User: The target is the PhoU domain-containing protein from Chitinophaga silvisoli.

Target sequence: MVQQKLKAAFLKLHADLIQAEERHRRRTVEDSEDLFVDLILLAHYVKEEISDRIANNDWDTINLTVLIAPYGKMPIAMAVRFTLLRIYKIAKDIGVHAEIDRILSIKSL

Starting minibinder: SERERRLRREELLANLMIVVQRRRQRLLSSGEYSEAEVRERLAKRYMPKFQGVSPEQLEAALKEFKDKTPGEIMNSDLIKEMAQ

Co-folded model of the target and the binder:
């Protein structure tokens, strides 16, 4: 079902974001090298698998409830917005802000 | 549609290459590695991230794009071939 696919896609995004934030916090040279590439992959995943589905949505889909740590449960549209802000924060810190902005059109948020 | 999926894959591969080229410039600026050593290191490290791209294609792309702007990478025939 569309809702189950979207919920699963968000679960993967959330797990990958948490892993990216942990790698960023560690700040090893090797983690920084891979983090550039993985953040690009994460941004494309959000655009392709989540944002387009939310943008084409009926009411039931935009109010689908998901769990997002550390905030708890909320509608998926709001949860995705929080994940985008967290991705953007990492992107600024590691110097891929322009690339992420281009992929996600963050200015339009 | 298939056209939209291909264009998005082209964009993904180009953005990955742009970031890898930035890493290439940092490594070359250190003076510790030759251009060939940097290319080999980058190909080995990032091959798993370029799924569906052959090692030969990735190596050729790293060589081809060494002096290209992001716009030139985005519009290249090589990125289009890699995106298939």
């Amino acid at each position: 079902m569309v809702q189950q696919k979207l919920k699963a896609a968000f679960l993967k995004l959330h797990a990958d974001l948490i892993q990216a934030e942990e790698r960023h916090r560690r700040r090893t040279v090797e983690d920084s090298e891979d983090l550039f590439v993985d953040l690009i992959l994460l941004a494309h995943y959000v655009k392709e698998e989540i944002s387009d589905r939310i943008a084409n949505n009926d009411w039931d889909t935009i109010n689908l409830t998901v769990l997002i740590a550390p905030y708890g449960k909320m509608p998926i549209a709001m949860a995705v917005r929080f994940t985008l802000l967290r991705i953007y924060k990492i992107a600024k810190d590691i110097g891929v802000h322009a690339e992420i902005d281009r992929i996600l059109s963050i200015k339009s948020l | 549609s298939e056209r939209e999926r291909r264009l998005r894959r082209e964009e993904l591969l180009a953005n990955l290459m742009i970031v890898v080229q930035r890493r290439r410039q940092r490594l070359l600026s250190s003076g510790e590695y030759s251009e060939a050593e940097v290319r080999e290191r980058l190909a080995k490290r990032y091959m798993p991230k370029f799924q569906g791209v052959s090692p030969e294609q990735l190596e050729a792309a790293l060589k081809e794009f060494k002096d290209k702007t992001p716009g030139e990478i985005m519009n290249s025939d090589l990125i289009k071939e890699m995106a298939q």

Model: Every structure and binding effect described here comes from prediction rather than measurement.

User: The first variant combines R8H and R23Y in the binder's first helix. Arg8 rests on target Glu48 and pairs with Asp52, while Arg23 pairs with target Glu33. Is predicted binding tighter, looser or the same?

Model: About the same, so the starting design remains the incumbent. His8 still touches target Glu48 and Tyr23 lies against target Glu33. Both salt bridges disappear, which suggests they add little here or that ring packing compensates.

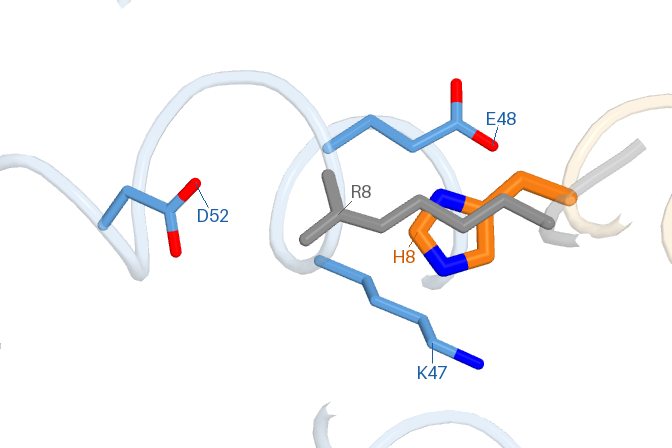
R8H is shown near target Lys47, Glu48 and Asp52, with the old side chain gray, the new one orange and target residues blue. Each close-up shows one of several predicted models, with close polar atoms joined by dashes; the text counts only contacts that most of the models share.

User: Binder Leu12 sits against target Leu41 and His44, and Arg23 bridges to target Glu33. Is L12I with R23E a predicted improvement?

Model: No, it's a step backward, and the binder has no reliable placement. Putting glutamate beside target Glu33 may cause repulsion, though the reshaped side chain at 12 could also contribute.

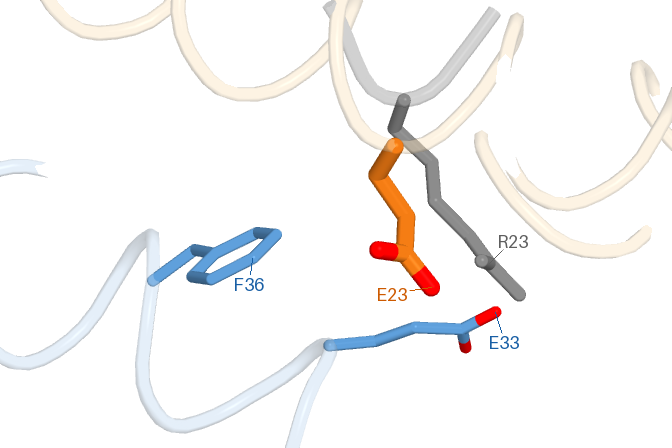
R23E is shown with target Glu33 and Phe36.

User: Binder Arg26 grazes target Phe36, and Arg45, in the second helix, pairs with target Asp34. Do R26I and R45N send modelled binding up, down or leave it flat?

Model: Down. The pose is too uncertain to read contacts from. Removing positive charge near an acidic patch is a plausible cause, but the edits cannot be separated.

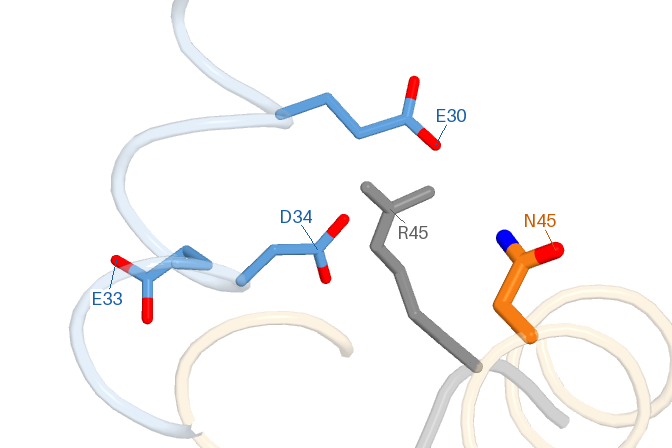
R45N is shown with target Glu30, Glu33 and Asp34.

User: L12A trims the binder leucine touching target Leu41 and His44. Would you expect it to help engagement?

Model: No, it should hinder engagement. No dependable pose emerges, perhaps because alanine is too short to cover the surface that leucine buries.

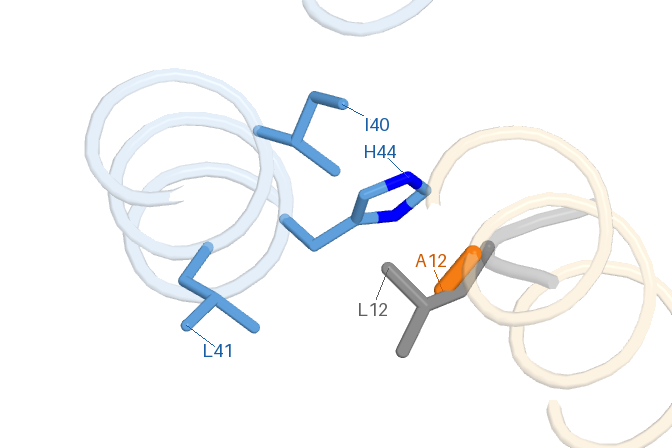
L12A is shown with target Ile40, Leu41 and His44.

User: Binder Leu16 nestles among target Val37, Ile40 and Leu41. Binder Arg22 pairs with target Glu99 and hydrogen-bonds to the Gly95 backbone. Would you expect L16Y with R22E to loosen the hold?

Model: Yes, the predicted hold loosens greatly, leaving the binder's position unresolved. Tyrosine may crowd the hydrophobic patch, and glutamate may repel target Glu99.

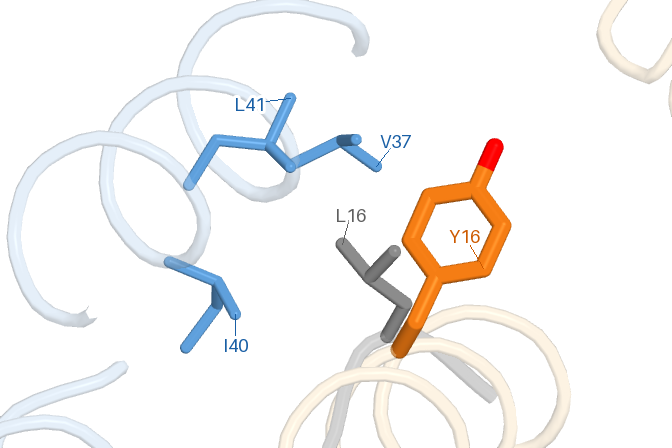
L16Y is shown with target Val37, Ile40 and Leu41, with the variant laid onto the earlier design's pose.

User: L16I reshapes that same leucine, while I18V shortens a binder residue with no lasting target contact. What is the verdict on the pair?

Model: Tighter predicted binding, and this variant becomes the incumbent. Ile16 touches target Val37 and Leu41 but leaves Ile40, and Val18 still has no regular partner. The contacts don't explain the gain, and neither edit can claim it alone.

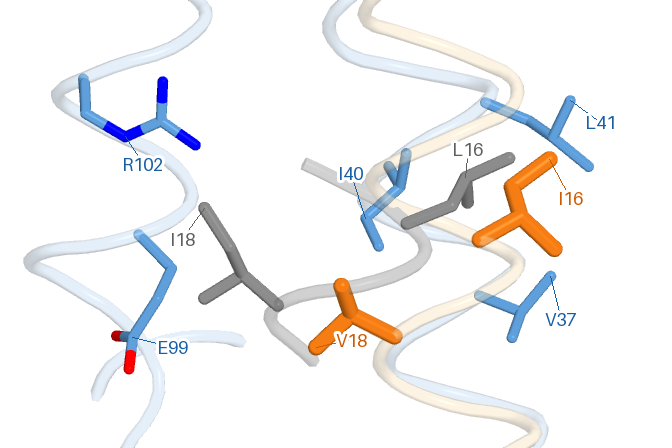
L16I and I18V are shown with target Val37, Ile40, Leu41, Glu99 and Arg102.

User: Binder Arg8 now pairs with target Asp52, and Val19 lies against target Glu33, Phe36 and Val37. Is R8H with V19I an improvement over the incumbent?

Model: No, it's predicted to be a large step backward, with no trustworthy pose. R8H appeared in a neutral pair earlier, so crowding by the larger Ile19 is a reasonable but unproven suspicion.

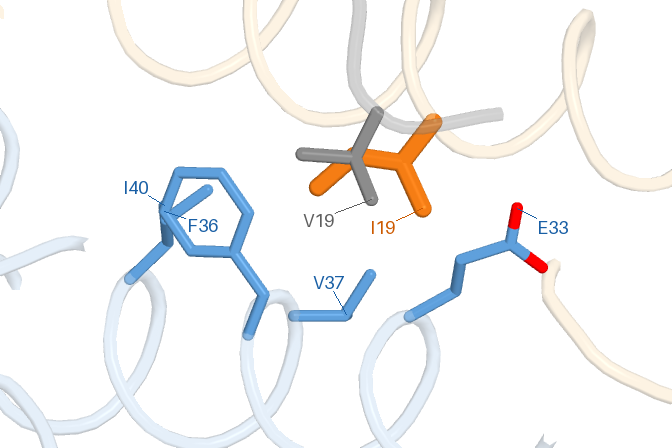
V19I is shown with target Glu33, Phe36, Val37 and Ile40.

User: Binder Arg5 brushes target Glu48. Binder Asn15 touches target Ile40 and hydrogen-bonds to His44 and Arg102. Up, down or flat for R5E with N15Q?

Model: Computed binding goes sharply down. Glu5 finds no stable partner. Gln15 touches target Ile40 and Ile103 and keeps the His44 bond, but loses Arg102. The longer amide may be poorly positioned, although the charge reversal at 5 could also matter.

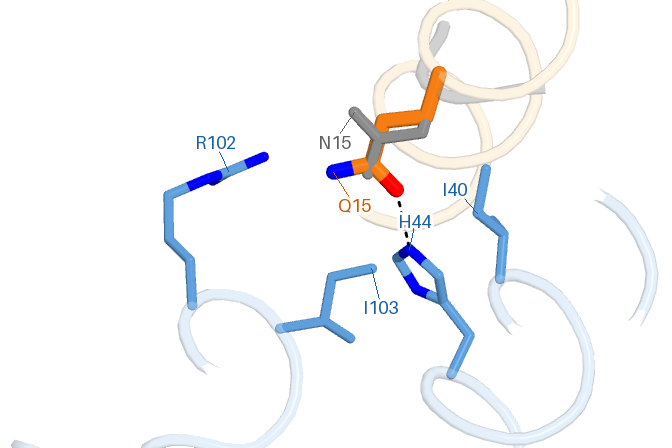
N15Q is shown with target Ile40, His44, Arg102 and Ile103.

User: In this incumbent, binder Arg23 forms salt bridges with target Glu30, Glu33 and Asp34, and hydrogen-bonds to the Glu30 backbone. Would you expect R23Y alone to help?

Model: No, it is expected to hinder engagement severely. Tyr23 keeps only packing against target Glu33, while binder Asn15 picks up target Ile103. Arginine has a richer charged network here than in the starting design, which may explain why replacing it now costs so much.

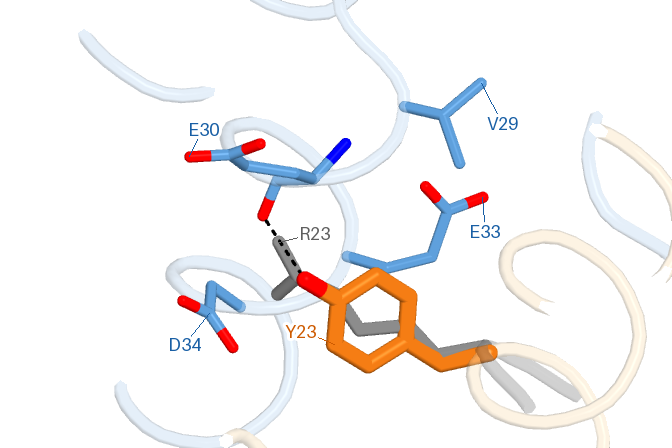
R23Y is shown with target Val29, Glu30, Glu33 and Asp34, with the old binder laid onto the new pose.

User: Binder Arg8 bridges to target Asp52, and Leu12 covers target Ile40, Leu41 and His44. Would R8N with L12Y loosen the hold?

Model: Yes, the modelled hold loosens. Asn8 hydrogen-bonds to target His44 and Glu48, and Tyr12 keeps leucine's partners. Binder Glu11 gains a bridge to target Lys47, but binder Glu4 approaches target Asp52, and Ile16 shifts from target Leu41 to Ile40. Repulsion, the lost arginine bridge or tyrosine's bulk could outweigh the new bonds.

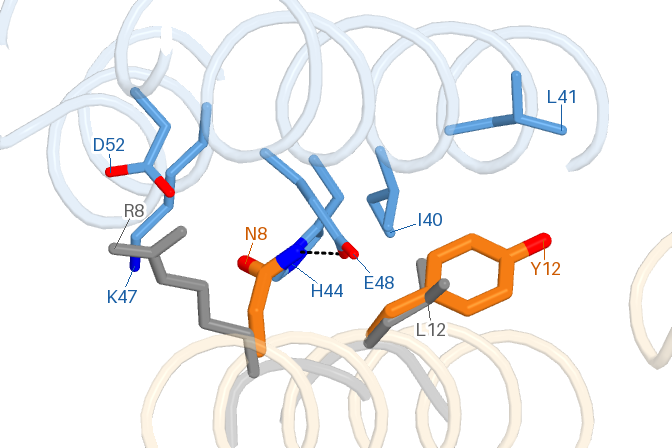
R8N and L12Y are shown with target Ile40, Leu41, His44, Lys47, Glu48 and Asp52.

User: N15D changes the binder asparagine bonded to target His44 and Arg102. R23K changes the arginine reaching target Glu30, Glu33 and Asp34. Together, tighter, looser or the same?

Model: Tighter, by prediction, and both edits join the incumbent. Asp15 keeps target Ile40 and His44 and forms a salt bridge with Arg102. Lys23 rests on target Glu33 and bridges only to Asp34, while binder Glu11 eases off target His44. Adding charge at 15 without adding length plausibly helps, though that edit isn't isolated.

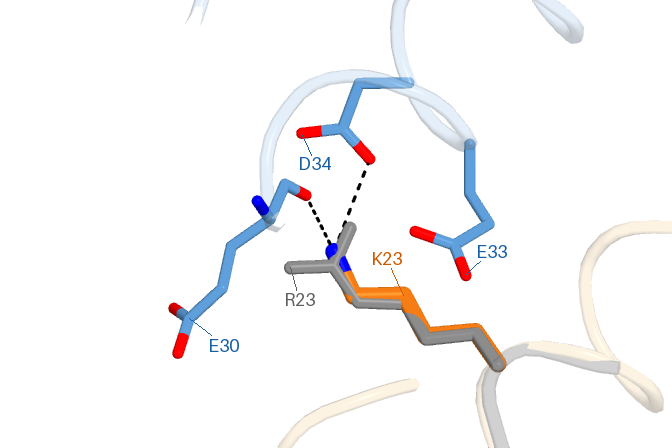
R23K is shown with target Glu30, Glu33 and Asp34.

User: Is L12Y alone an improvement, replacing the binder leucine against target Leu41 and His44?

Model: No, the prediction is a large step backward. Tyr12 keeps both partners and adds target Ile40, so the contacts offer no clear explanation. A rigid ring with a polar hydroxyl may simply fit less well than leucine.

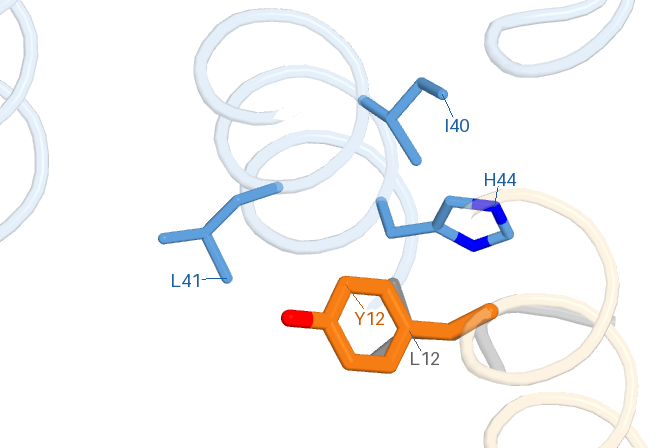
L12Y is shown with target Ile40, Leu41 and His44.

User: L12Q replaces that leucine, and D15M replaces the binder aspartate meeting target Ile40, His44 and Arg102. Up, down or flat?

Model: Predicted binding falls steeply. Gln12 touches only target His44, and Met15 lies on target Ile40 and Ile103 without polar bonds. Binder Arg8 gains a bridge to target Glu48 and Ile16 reaches target Ile40, but these apparently cannot offset the lost leucine packing and aspartate bonds.

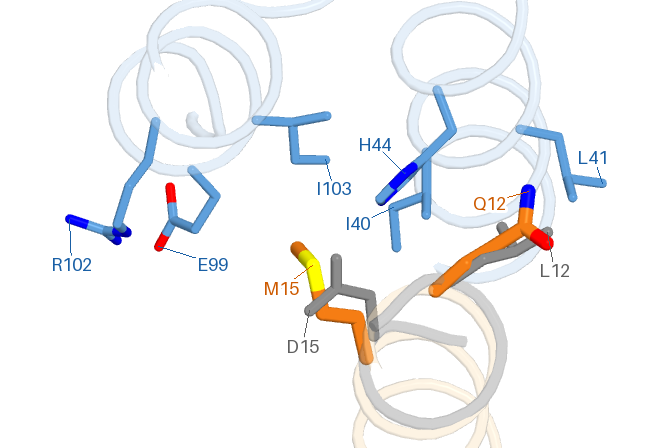
D15M and L12Q are shown with target Ile40, Leu41, His44, Arg102 and Ile103.

User: Binder Glu11 skims target His44, and Ile16 sits on target Val37 and Leu41. Would you expect E11Q with I16K to help engagement?

Model: No, it should hinder engagement badly. Gln11 stays marginal, Lys16 keeps only target Leu41, and binder Lys23 loses its bridge to target Asp34. Placing a charge on a hydrophobic patch seems the likelier cause.

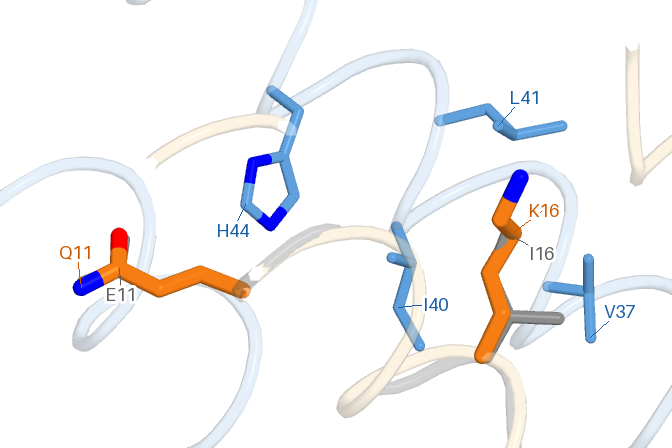
I16K and E11Q are shown with target Val37, Ile40, Leu41 and His44.

User: Binder Arg26 currently pairs with target Glu33. Would you expect R26F to loosen the hold?

Model: Yes, it loosens in the prediction. Phe26 makes no persistent contact, and the bridge from binder Lys23 to target Asp34 also goes. This acidic patch probably suits a positive charge better than a nonpolar ring.

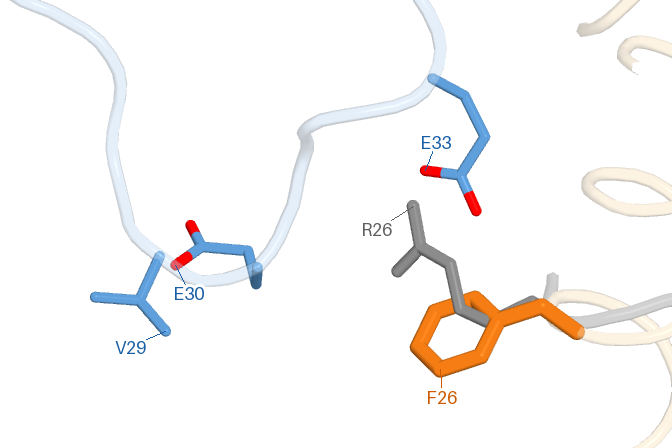
R26F is shown with target Val29, Glu30 and Glu33.

User: Binder Asp15 bonds to target His44 and Arg102. Binder Tyr46, in the second helix, hydrogen-bonds to target Asp34 and touches Val37. What is the verdict on D15K with Y46L?

Model: Much looser computed binding. Lys15 touches only target Ile103, Leu46 has no consistent partner, and binder Arg8 loses target Asp52, though Ile16 gains target Ile40. Both edits remove polar bonds, and lysine may also repel target Arg102.

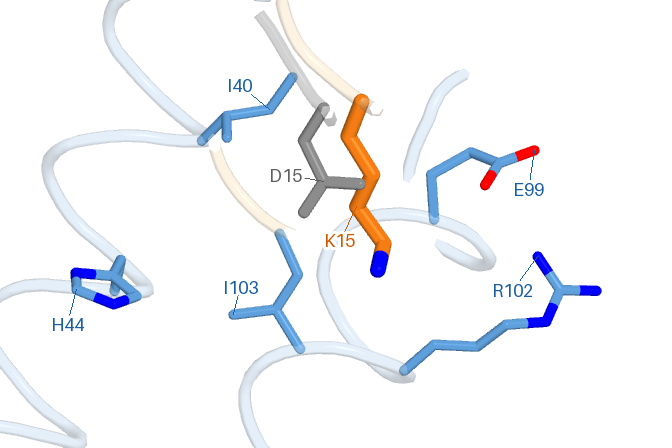
D15K is shown with target Ile40, His44, Glu99, Arg102 and Ile103.

User: Binder Val19, in the first helix, contacts target Glu33, Phe36 and Val37. Is V19P an improvement?

Model: Yes, a predicted improvement, and it becomes the incumbent. Pro19 keeps those partners and adds target Ile40, while binder Asp15 gains target Ile103. Binder Arg8 loses its bridge to target Asp52, and Tyr46 its packing against target Asp34. Binder Lys49 also escapes a like-charge encounter with target Arg23. Proline often disrupts helices, but here its compact ring may let the surfaces settle closer.

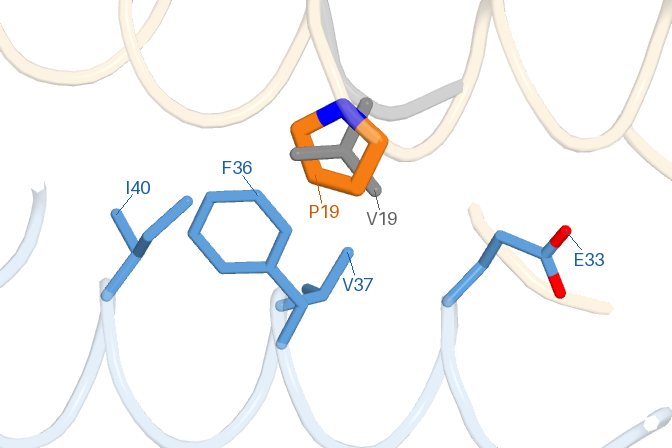
V19P is shown with target Glu33, Phe36, Val37 and Ile40.

User: Binder Asp15 now touches target Ile40 and Ile103 while bonding to His44 and Arg102. Up, down or flat for D15Y?

Model: Modelled binding drops a long way. Tyr15 lies against target Ile40, Arg102 and Ile103 but makes neither polar bond. Binder Arg8 gains a bridge to target Glu48, while Glu11 loses one to target Lys47. This lone edit suggests that packing cannot replace aspartate's polar interactions.

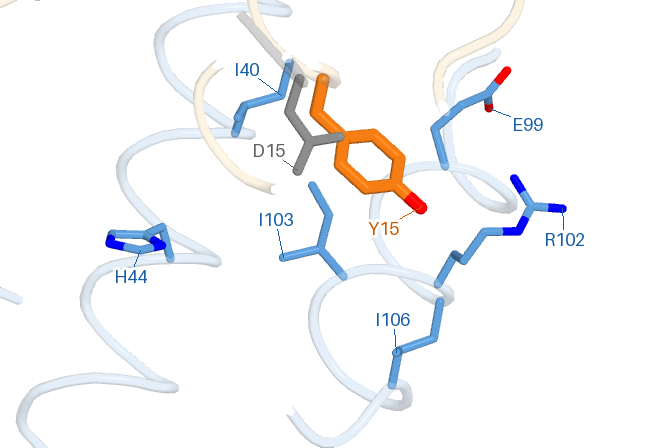
D15Y is shown with target Ile40, His44, Arg102, Ile103 and Ile106.

User: Binder Ile16 touches target Ile40, and Pro19 meets target Glu33, Phe36, Val37 and Ile40. Would I16L with P19Y loosen the hold?

Model: Yes, the predicted hold loosens drastically, and no clear pose remains. Tyrosine may be too large for proline's site, although restoring Leu16 could contribute.

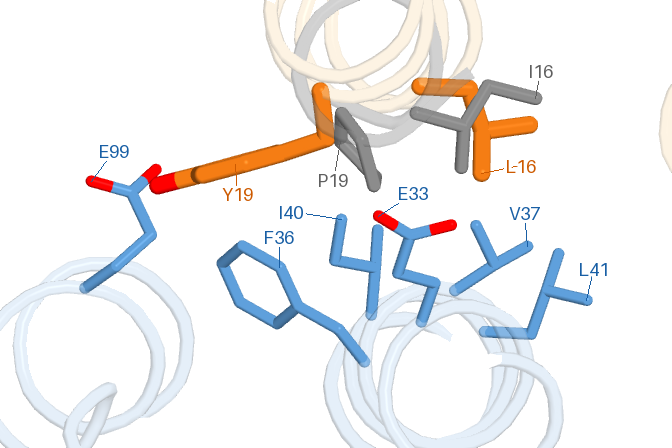
P19Y and I16L are shown with target Glu33, Phe36, Val37, Ile40 and Leu41.

User: Which design comes out best, and what does this target want from a binder?

Model: The incumbent carrying N15D, L16I, I18V, V19P and R23K is predicted to be far better than the start, with a confidently modelled interface.

Final sequence: SERERRLRREELLADIMVPVQRKRQRLLSSGEYSEAEVRERLAKRYMPKFQGVSPEQLEAALKEFKDKTPGEIMNSDLIKEMAQ

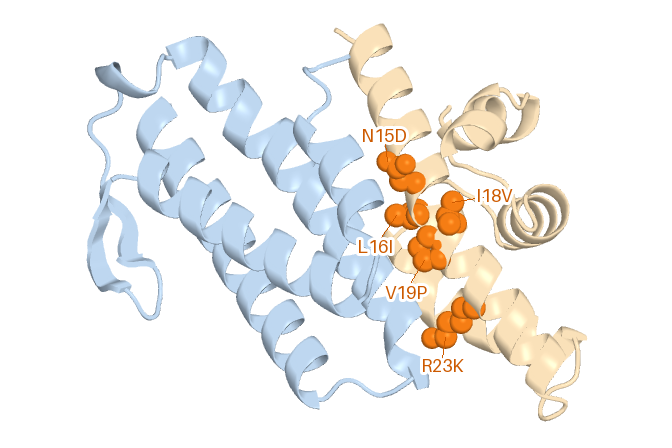
The final complex is shown with the target pale blue, the binder pale orange and side chains that differ from the start as orange spheres.

The predictions favor modestly sized nonpolar side chains along target Phe36, Val37, Ile40 and Leu41: binder Leu12, Ile16 and Pro19, supported by Tyr46 and Lys49 from the second helix. At binder position 15, they favor a short acid that bonds to both target His44 and Arg102. They also favor positive charges at binder positions 23, 26 and 45, facing target Glu33 and Asp34.

Single edits argue against alanine or tyrosine at binder position 12, and against aromatic replacements at 15, 26 and, once its charged network forms, 23. Paired edits suggest, less firmly, avoiding extra bulk at 19, a charge or large ring at 16, and longer side chains at 15.